Scientist: The target is a bacterial XRE family transcriptional regulator: MSDGSEVPRGTGNVFADLGDANADAKQLKAQLAVEIIATLDRQSLSVREAAELAHVDPADIQRIRKADLSRFTVDRLLHILAAAA

The starting nanobody, numbered sequentially, is: EVQLVESGGGLVQAGGSLRLSCAASGSVSSIVIVGWYRQAPGKQRVVVASISASGSIFYSNSVKGRFTISRDNAKNTVYLQMNSLKPEDTAVYYCWLILRSANYYWGQGTQVTVSS

The predicted pose of the binder on its target:
Amino acid sequence: MSDGSEVPRGTGNVFADLGDANADAKQLKAQLAVEIIATLDRQSLSVREAAELAHVDPADIQRIRKADLSRFTVDRLLHILAAAA
Amino acid sequence: EVQLVESGGGLVQAGGSLRLSCAASGSVSSIVIVGWYRQAPGKQRVVVASISASGSIFYSNSVKGRFTISRDNAKNTVYLQMNSLKPEDTAVYYCWLILRSANYYWGQGTQVTVSS
């Protein structure tokens, strides 16, 4: 059981392996969006600066702020969060 | 690295309560979301509840109003208070977390069995 410190990662989306992804994924995406925005706001970034930091279009930052998340996977939001940090 | 240790599972009568605990150790300062999922025999995993670093909380519709997730940052521990338990809540419950680096960690699981 302690054959490593890290639990195996799925194919980039841990919640694809966790069952009914549509309903549960929406909840998780909403949480990730809040964390992304909080992270960007702590850095006092403009929309353009945030887009450059996270390697996305400014429109994607605006979508995240509006909670328009249908075009994002959980994995994509996680990578945006990691880049913003 | 992060290690997760779950406890609090067991056998309980329908209508009863249990409190699950998940103690996190290691590099815990970078946790962005921590939560619980469950898996019943022969079923897919289902997210139960999660709480983020900013304090946002989500529940699966099947547990909303009956389960409460909370955390004690001083102890790096996450709790799941499960009330009004039903036989369909029977499952192995897993603690999971996500770090800012996009790494995932899972606990070993704790069995919850609700008898009718």

Colleague: All structures and binding effects here are computed, not measured.

Scientist: What do V34R, S52G, I57T and F58M do together?

Colleague: They are predicted to strengthen binding and are carried forward. In CDR2, F58 rested against the target's Q27, whereas flexible M58 reaches D24, Q27, L28 and Q31. G52 gives up serine's hydrogen bond to the target's E35, but the binder's A53 and S56 form new ones to it. R34 and T57 make little contact. The broader methionine fit may help, though no replacement is tested alone.

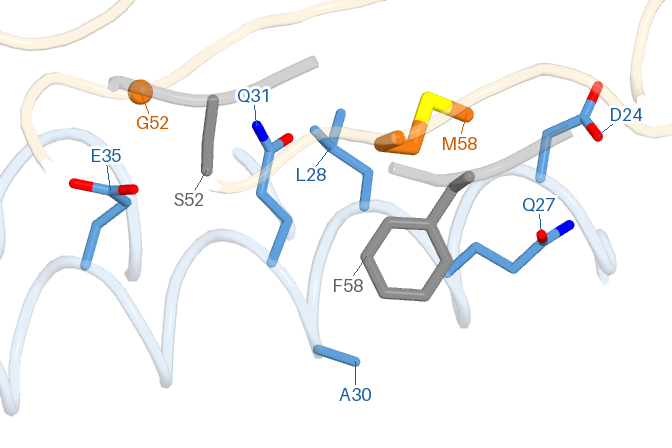
F58M and S52G near the target's D24, Q27, L28, Q31 and E35, with old side chains gray, new ones orange and target residues blue. Only one of the repeated predictions is pictured each time, with dashes for its possible hydrogen bonds; a bond that most other predictions lack is treated as absent in the text.

Scientist: What about S50Y and G52Y?

Colleague: Predicted affinity decreases. The tyrosines reach hydrophobic target residues, including F15 and L32, but S50's hydrogen bonds to the target's Q31 disappear, as do backbone bonds from the binder's A53 and S54 to E35. The binder repositions, suggesting that these rings are too bulky here.

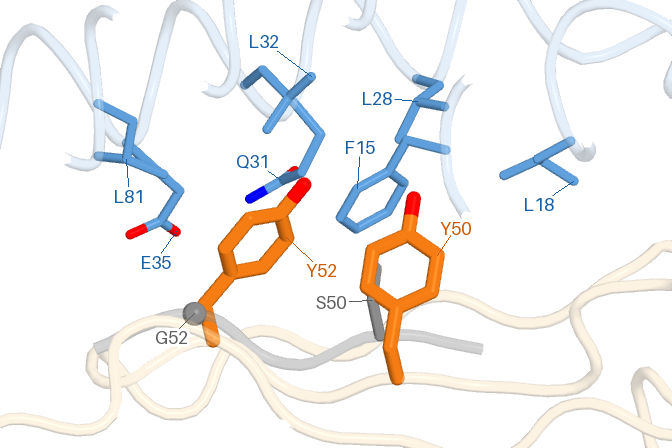
S50Y and G52Y with the target's F15, L18, Q31, L32 and E35.

Scientist: And V32I with A102L?

Colleague: That variant is expected to be a much stronger binder and becomes the best design so far. In CDR1, I32 adds the target's A82 to valine's contact with L81. In CDR3, A102 only grazed the target, while L102 nestles against L78, H79 and A82. Both longer side chains plausibly bury more of this largely hydrophobic helix.

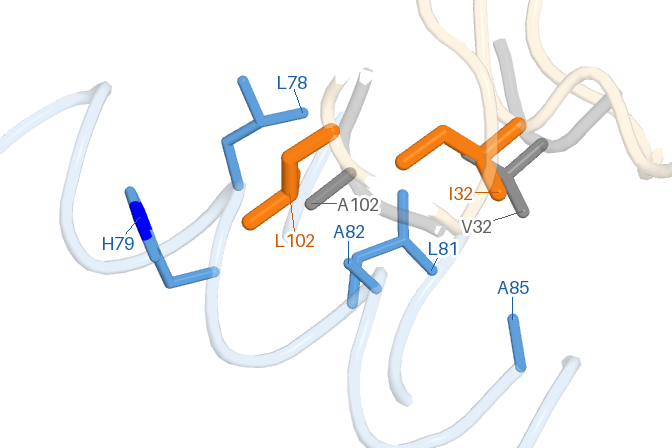
V32I and A102L beside the target's L78, H79, L81 and A82.

Scientist: How do M58N and Y105D fare?

Colleague: They are computed to be unfavorable. The shorter N58 no longer reaches the target's D24. In CDR3, D105 forms a salt bridge with the target's R9 but loses tyrosine's contact with V7. The charge pairing apparently cannot make up for the reduced packing.

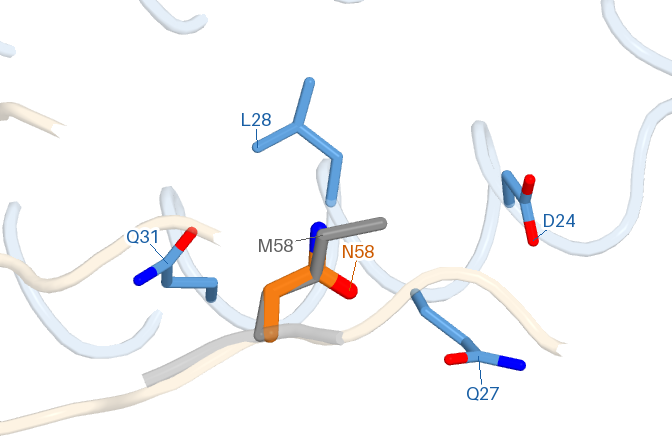
M58N beside the target's D24, Q27, L28 and Q31.

Scientist: Suppose we take T57I, M58I and L102P.

Colleague: Predicted affinity decreases sharply. Branched I58 loses the target's D24 and L28, and P102 merely brushes H79, leaving L78 and A82 behind. Position 57 stays peripheral, so the losses at 58 and 102 are the likelier causes.

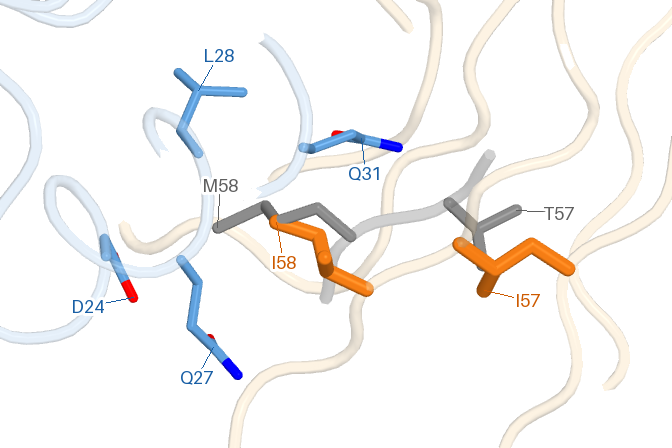
M58I and T57I near the target's D24, Q27, L28 and Q31.

Scientist: What happens with I33V and L102K?

Colleague: The pair is predicted to weaken binding. CDR1 position 33 makes only glancing contact either way. K102 hydrogen-bonds to the target's H79 and still meets A82, but loses L78, which probably suits a nonpolar partner better.

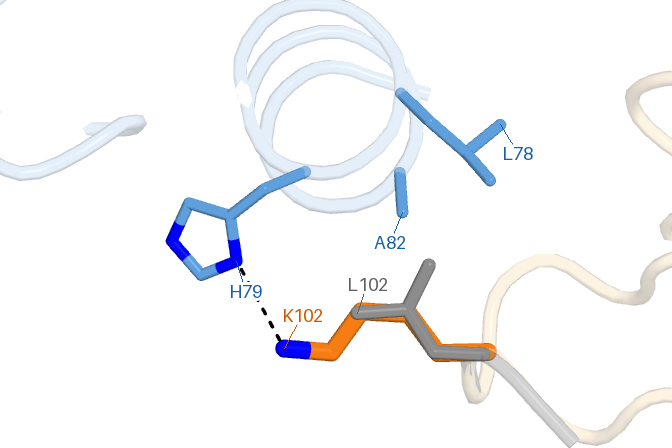
L102K with the target's L78, H79 and A82.

Scientist: And I98V, R100K and Y105F, all in CDR3?

Colleague: Predicted affinity increases, making this the best design so far. V98 contacts the target's V14 instead of F15 and L78. K100 loses arginine's contact with A82 but hydrogen-bonds to the backbone of the target's A85. F105 keeps the contacts with V7 and R9. The binder's L102 also gains a backbone hydrogen bond with the target's G12, so the loop may be seated better overall.

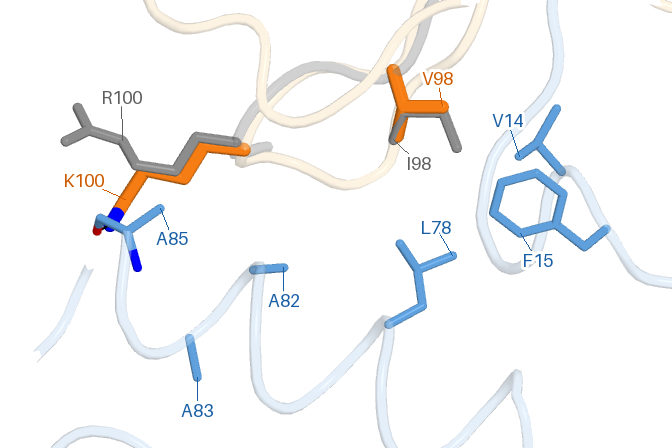
R100K and I98V near the target's V14, F15, L78, A82 and A85.

Scientist: From there, what do A53I and Y104W do?

Colleague: They are computed to be unfavorable. I53 keeps its backbone bond to the target's E35. In CDR3, Y104 lay along the target's G10, T11, G12 and V14, pairing backbones with G10. The larger W104 reaches F15 and L78, but that pairing goes, as does the one between the binder's L102 and G12. Extra hydrophobic contact seems a poor exchange.

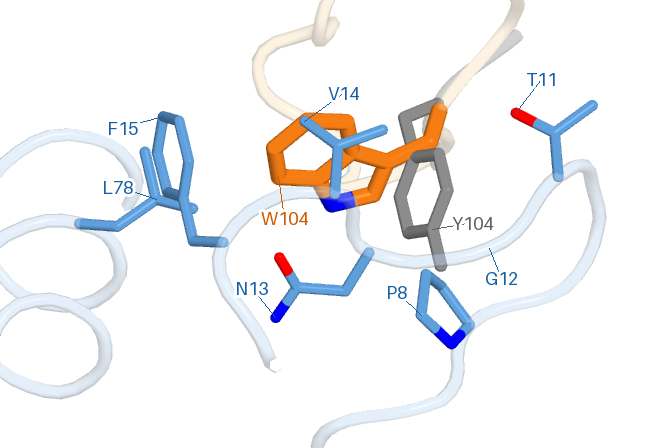
Y104W among the target's T11, G12, N13, V14, F15 and L78.

Scientist: How about G55N with L102T?

Colleague: This is expected to be a weaker binder. CDR2 position 55 hardly meets the target either way. The shorter T102 loses close contact with the target's L78, H79 and A82, plus backbone bonds to T11 and G12. Leucine may help hold CDR3 against both regions.

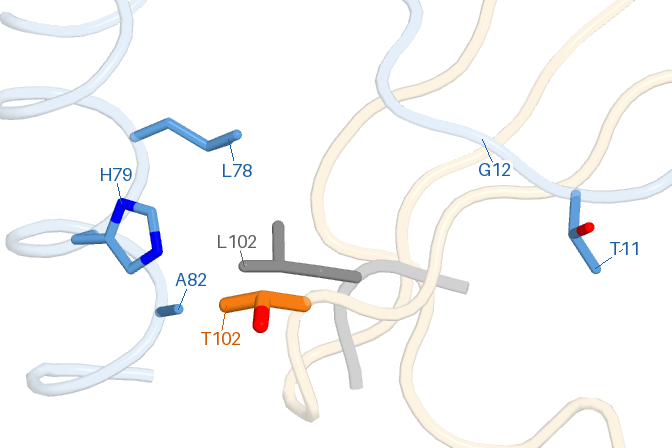
L102T near the target's T11, G12, L78, H79 and A82.

Scientist: What comes of S56L, M58R and Y104Q?

Colleague: They are predicted to weaken binding greatly, and the binder sits differently. In CDR2, L56 loses serine's hydrogen bonds to the target's E35, while R58 leaves D24, Q27 and L28. Q104 abandons the target's G10 for F15. Both loops are disturbed, so no single cause stands out.

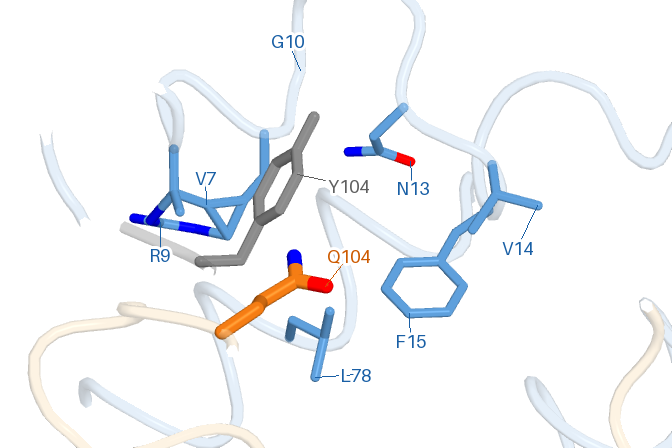
Y104Q near the target's G10, N13, V14 and F15.

Scientist: And S50A with F105S?

Colleague: Predicted affinity decreases. A50 keeps the backbone bond to the target's Q31 but lacks the hydroxyl for the side-chain bond. S105 loses the ring's contacts with the target's V7 and R9, and the binder's neighboring W106 loses its backbone pairing with P8. Either site could account for the drop.

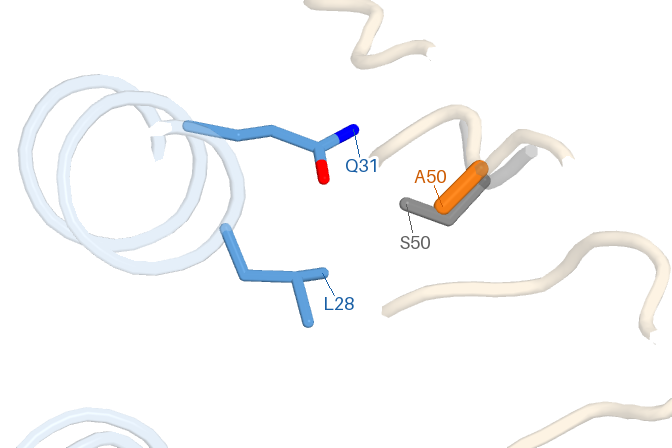
S50A beside the target's L28 and Q31.

Scientist: What about S50G, G52P, Y59A and Y104N?

Colleague: That combination is computed to be strongly unfavorable. It yields no reliable binding arrangement, so its contacts cannot explain the result. It removes the S50 hydroxyl that bonded to the target's Q31 and the Y104 ring that lay along G10 to G12, while proline might strain CDR2.

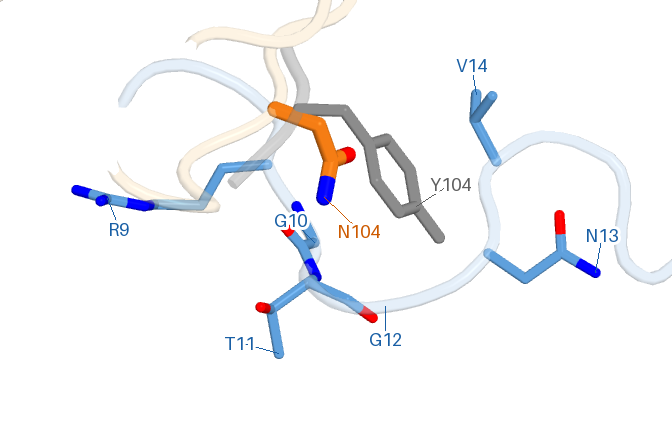
Y104N, laid onto the earlier design's pose, with the target's G10, T11, G12 and V14.

Scientist: How do K100L and Y104I compare with the best design so far?

Colleague: They are expected to give a far weaker binder. L100 contacts the target's A82 but has no amine to bond with A85's backbone. I104 keeps the backbone pairing with the target's G10, yet its side chain moves to F15, and the binder's L102 loses its G12 bond. Keeping the G10 pairing is apparently not enough.

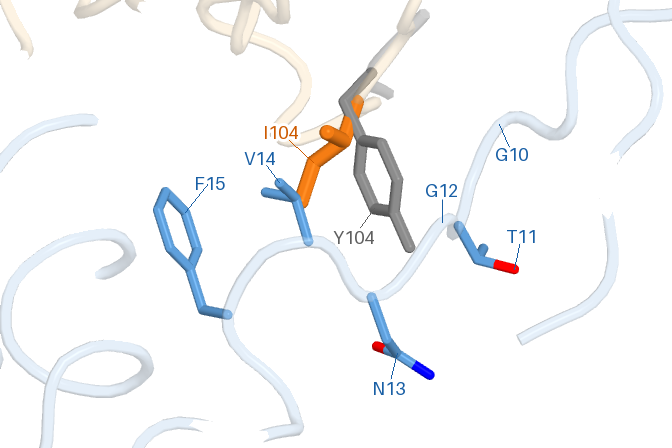
Y104I with the target's G10, T11, G12, V14 and F15.

Scientist: Consider I32L, A53H, S56R and W96S.

Colleague: Together they are predicted to weaken binding. L32 and H53 preserve their predecessors' contacts. R56 loses serine's hydrogen bonds to the target's E35, despite its complementary charge. In CDR3, S96 gives up tryptophan's cover of the target's hydrophobic V14 and F15, and the framework's R45 loses a salt bridge to D17. Positions 56 and 96 look most responsible.

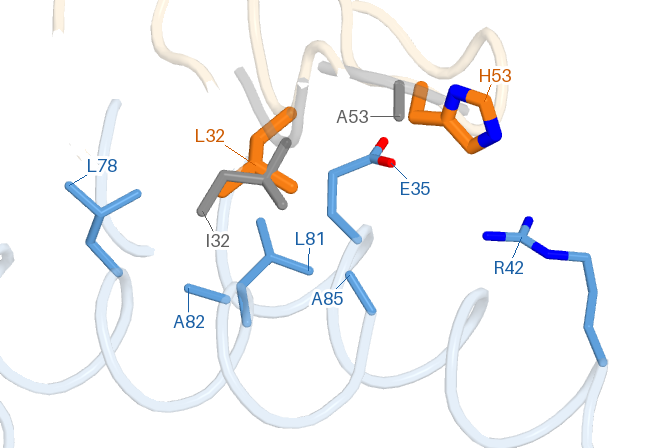
I32L and A53H near the target's E35, R42, L81 and A82.

Scientist: And S101T with Y104L?

Colleague: Predicted affinity decreases steeply. CDR3 position 101 had little contact to lose. L104 retains only the target's V14, dropping G10, T11 and G12, and the binder's L102 again loses its G12 bond. A flat ring probably fits this glycine-rich stretch better than a branched side chain.

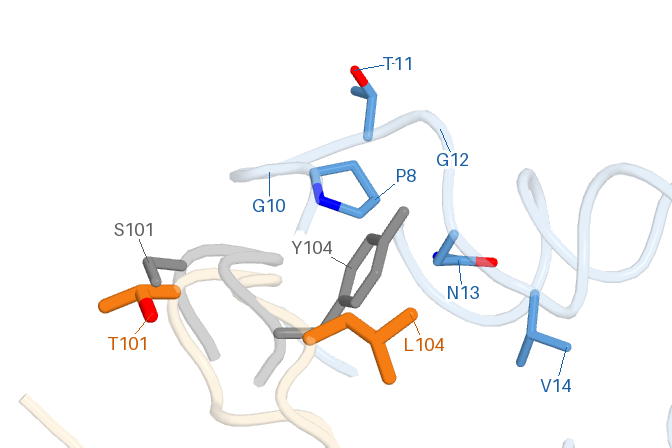
Y104L and S101T near the target's G10, T11, G12 and V14.

Scientist: What do I33V, K100R, L102I and F105Y do?

Colleague: Though chemically conservative, they are computed to be unfavorable. V33 loses the target's F15, and Y105 trades V7 and R9 for G10. R100 adds contact with the target's A82. I102 still meets L78, H79 and A82, but loses the backbone bonds to T11 and G12. The binder's Y104 also loses G10, suggesting that loop placement matters alongside hydrophobicity.

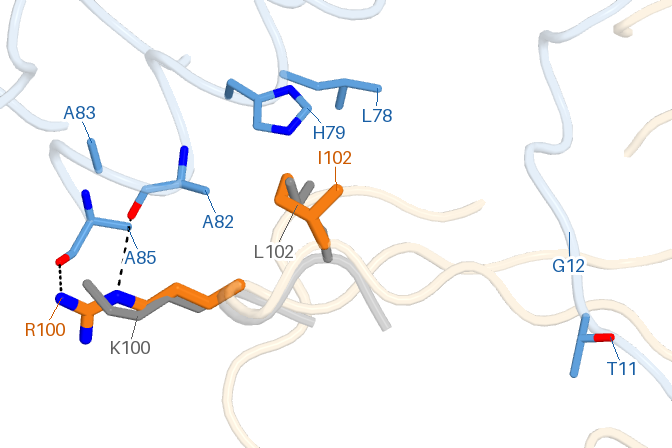
L102I and K100R with the target's T11, G12, L78, H79, A82 and A85.

Scientist: How does I32F with Y104S fare?

Colleague: It is expected to be a weaker binder. F32 extends to the target's A85, and S104 hydrogen-bonds to the backbone of G12 and V14, but loses G10 and T11. The binder moves, and CDR2 loses backbone bonds to the target's Q31 and E35, perhaps outweighing those gains.

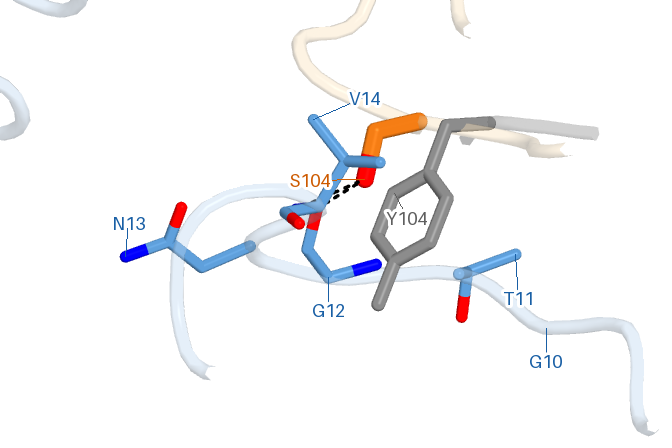
Y104S beside the target's G10, T11, G12 and V14.

Scientist: What about T57N, K100M, L102N and F105R?

Colleague: They are predicted to weaken binding considerably, and the binder reorients. N57 stays marginal. M100 touches the target's A85 without lysine's hydrogen bond, N102 only skims L78, and R105 loses V7 and R9, possibly repelled by the latter's like charge. Much of CDR3's hold is gone.

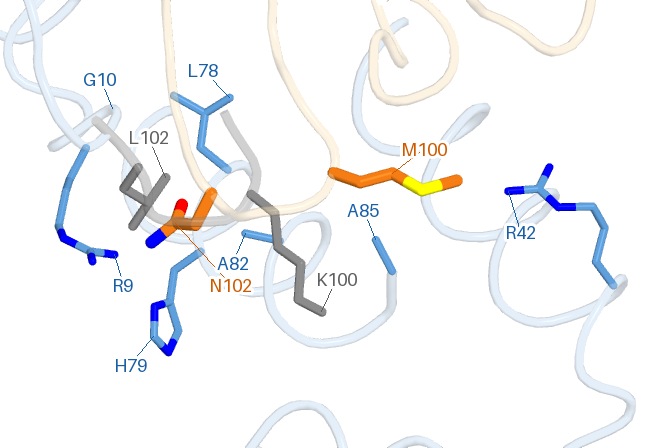
L102N and K100M near the target's L78, H79, A82 and A85.

Scientist: And S54P, G55Y, V98K and Y104F?

Colleague: Predicted affinity decreases greatly. In CDR2, P54 has neither serine's hydroxyl nor its backbone NH, and the hydrogen bonds to the target's E35 vanish. Y55 adds little. K98 moves from the target's V14 to L78, bringing charge to a hydrophobic spot. F104 leaves the target's G10, T11 and G12 for N13, F15 and L78. With so many changes, the role of tyrosine's hydroxyl remains unclear.

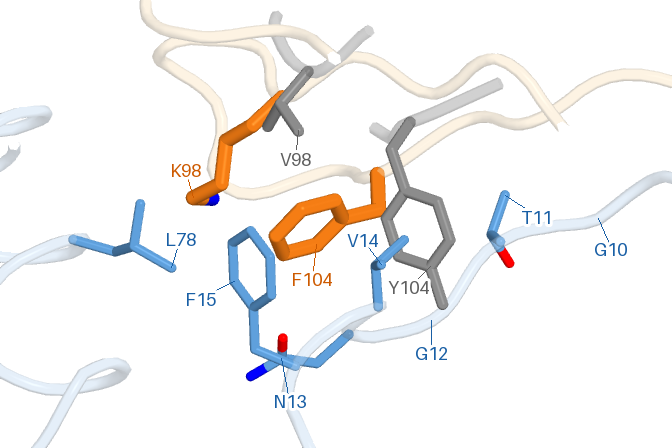
Y104F and V98K with the target's G10, G12, V14, F15 and L78.

Scientist: Which design comes out best overall?

Colleague: The one carrying V32I, V34R, S52G, I57T, F58M, I98V, R100K, A102L and Y105F. It has a confidently modelled interface and is expected to be a much stronger binder than the start.

Its sequence is: EVQLVESGGGLVQAGGSLRLSCAASGSVSSIIIRGWYRQAPGKQRVVVASIGASGSTMYSNSVKGRFTISRDNAKNTVYLQMNSLKPEDTAVYYCWLVLKSLNYFWGQGTQVTVSS

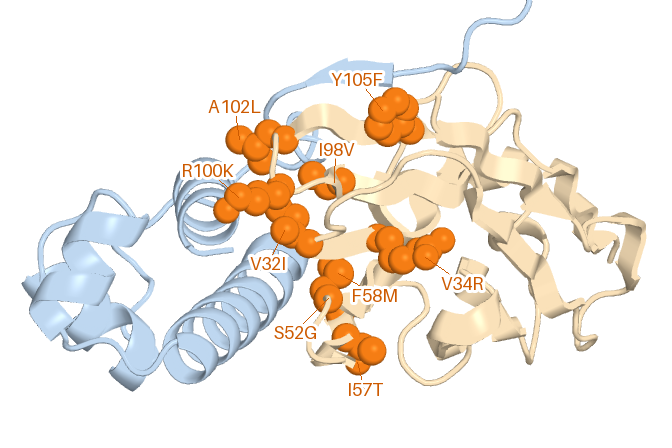
The final complex, with the target pale blue, the binder pale orange and side chains that differ from the start as orange spheres.

Scientist: What does this target want from a binder?

Colleague: Allowing that replacements always came in groups, the predictions favor three features. Against the target's helix from L78 to A82, they favor the aliphatic I32 and L102, with K100 bonding to the backbone of A85 nearby.

Along the target's V7 to F15, they favor aromatic side chains at binder positions 96, 104 and 105, with backbone pairing from L102, Y104 and W106. Every variant that replaces Y104 is computed to be unfavorable.

Along the target's helix from D24 to E35, they favor serines at binder positions 50, 54 and 56 for hydrogen bonds to Q31 and E35, a small residue at 52, and flexible methionine at 58.

They argue against bulk at 50 and 52, proline at 52, 54 or 102, polar side chains at 102 or 105, and new contacts gained at the cost of the backbone hydrogen bonds in CDR2 and CDR3.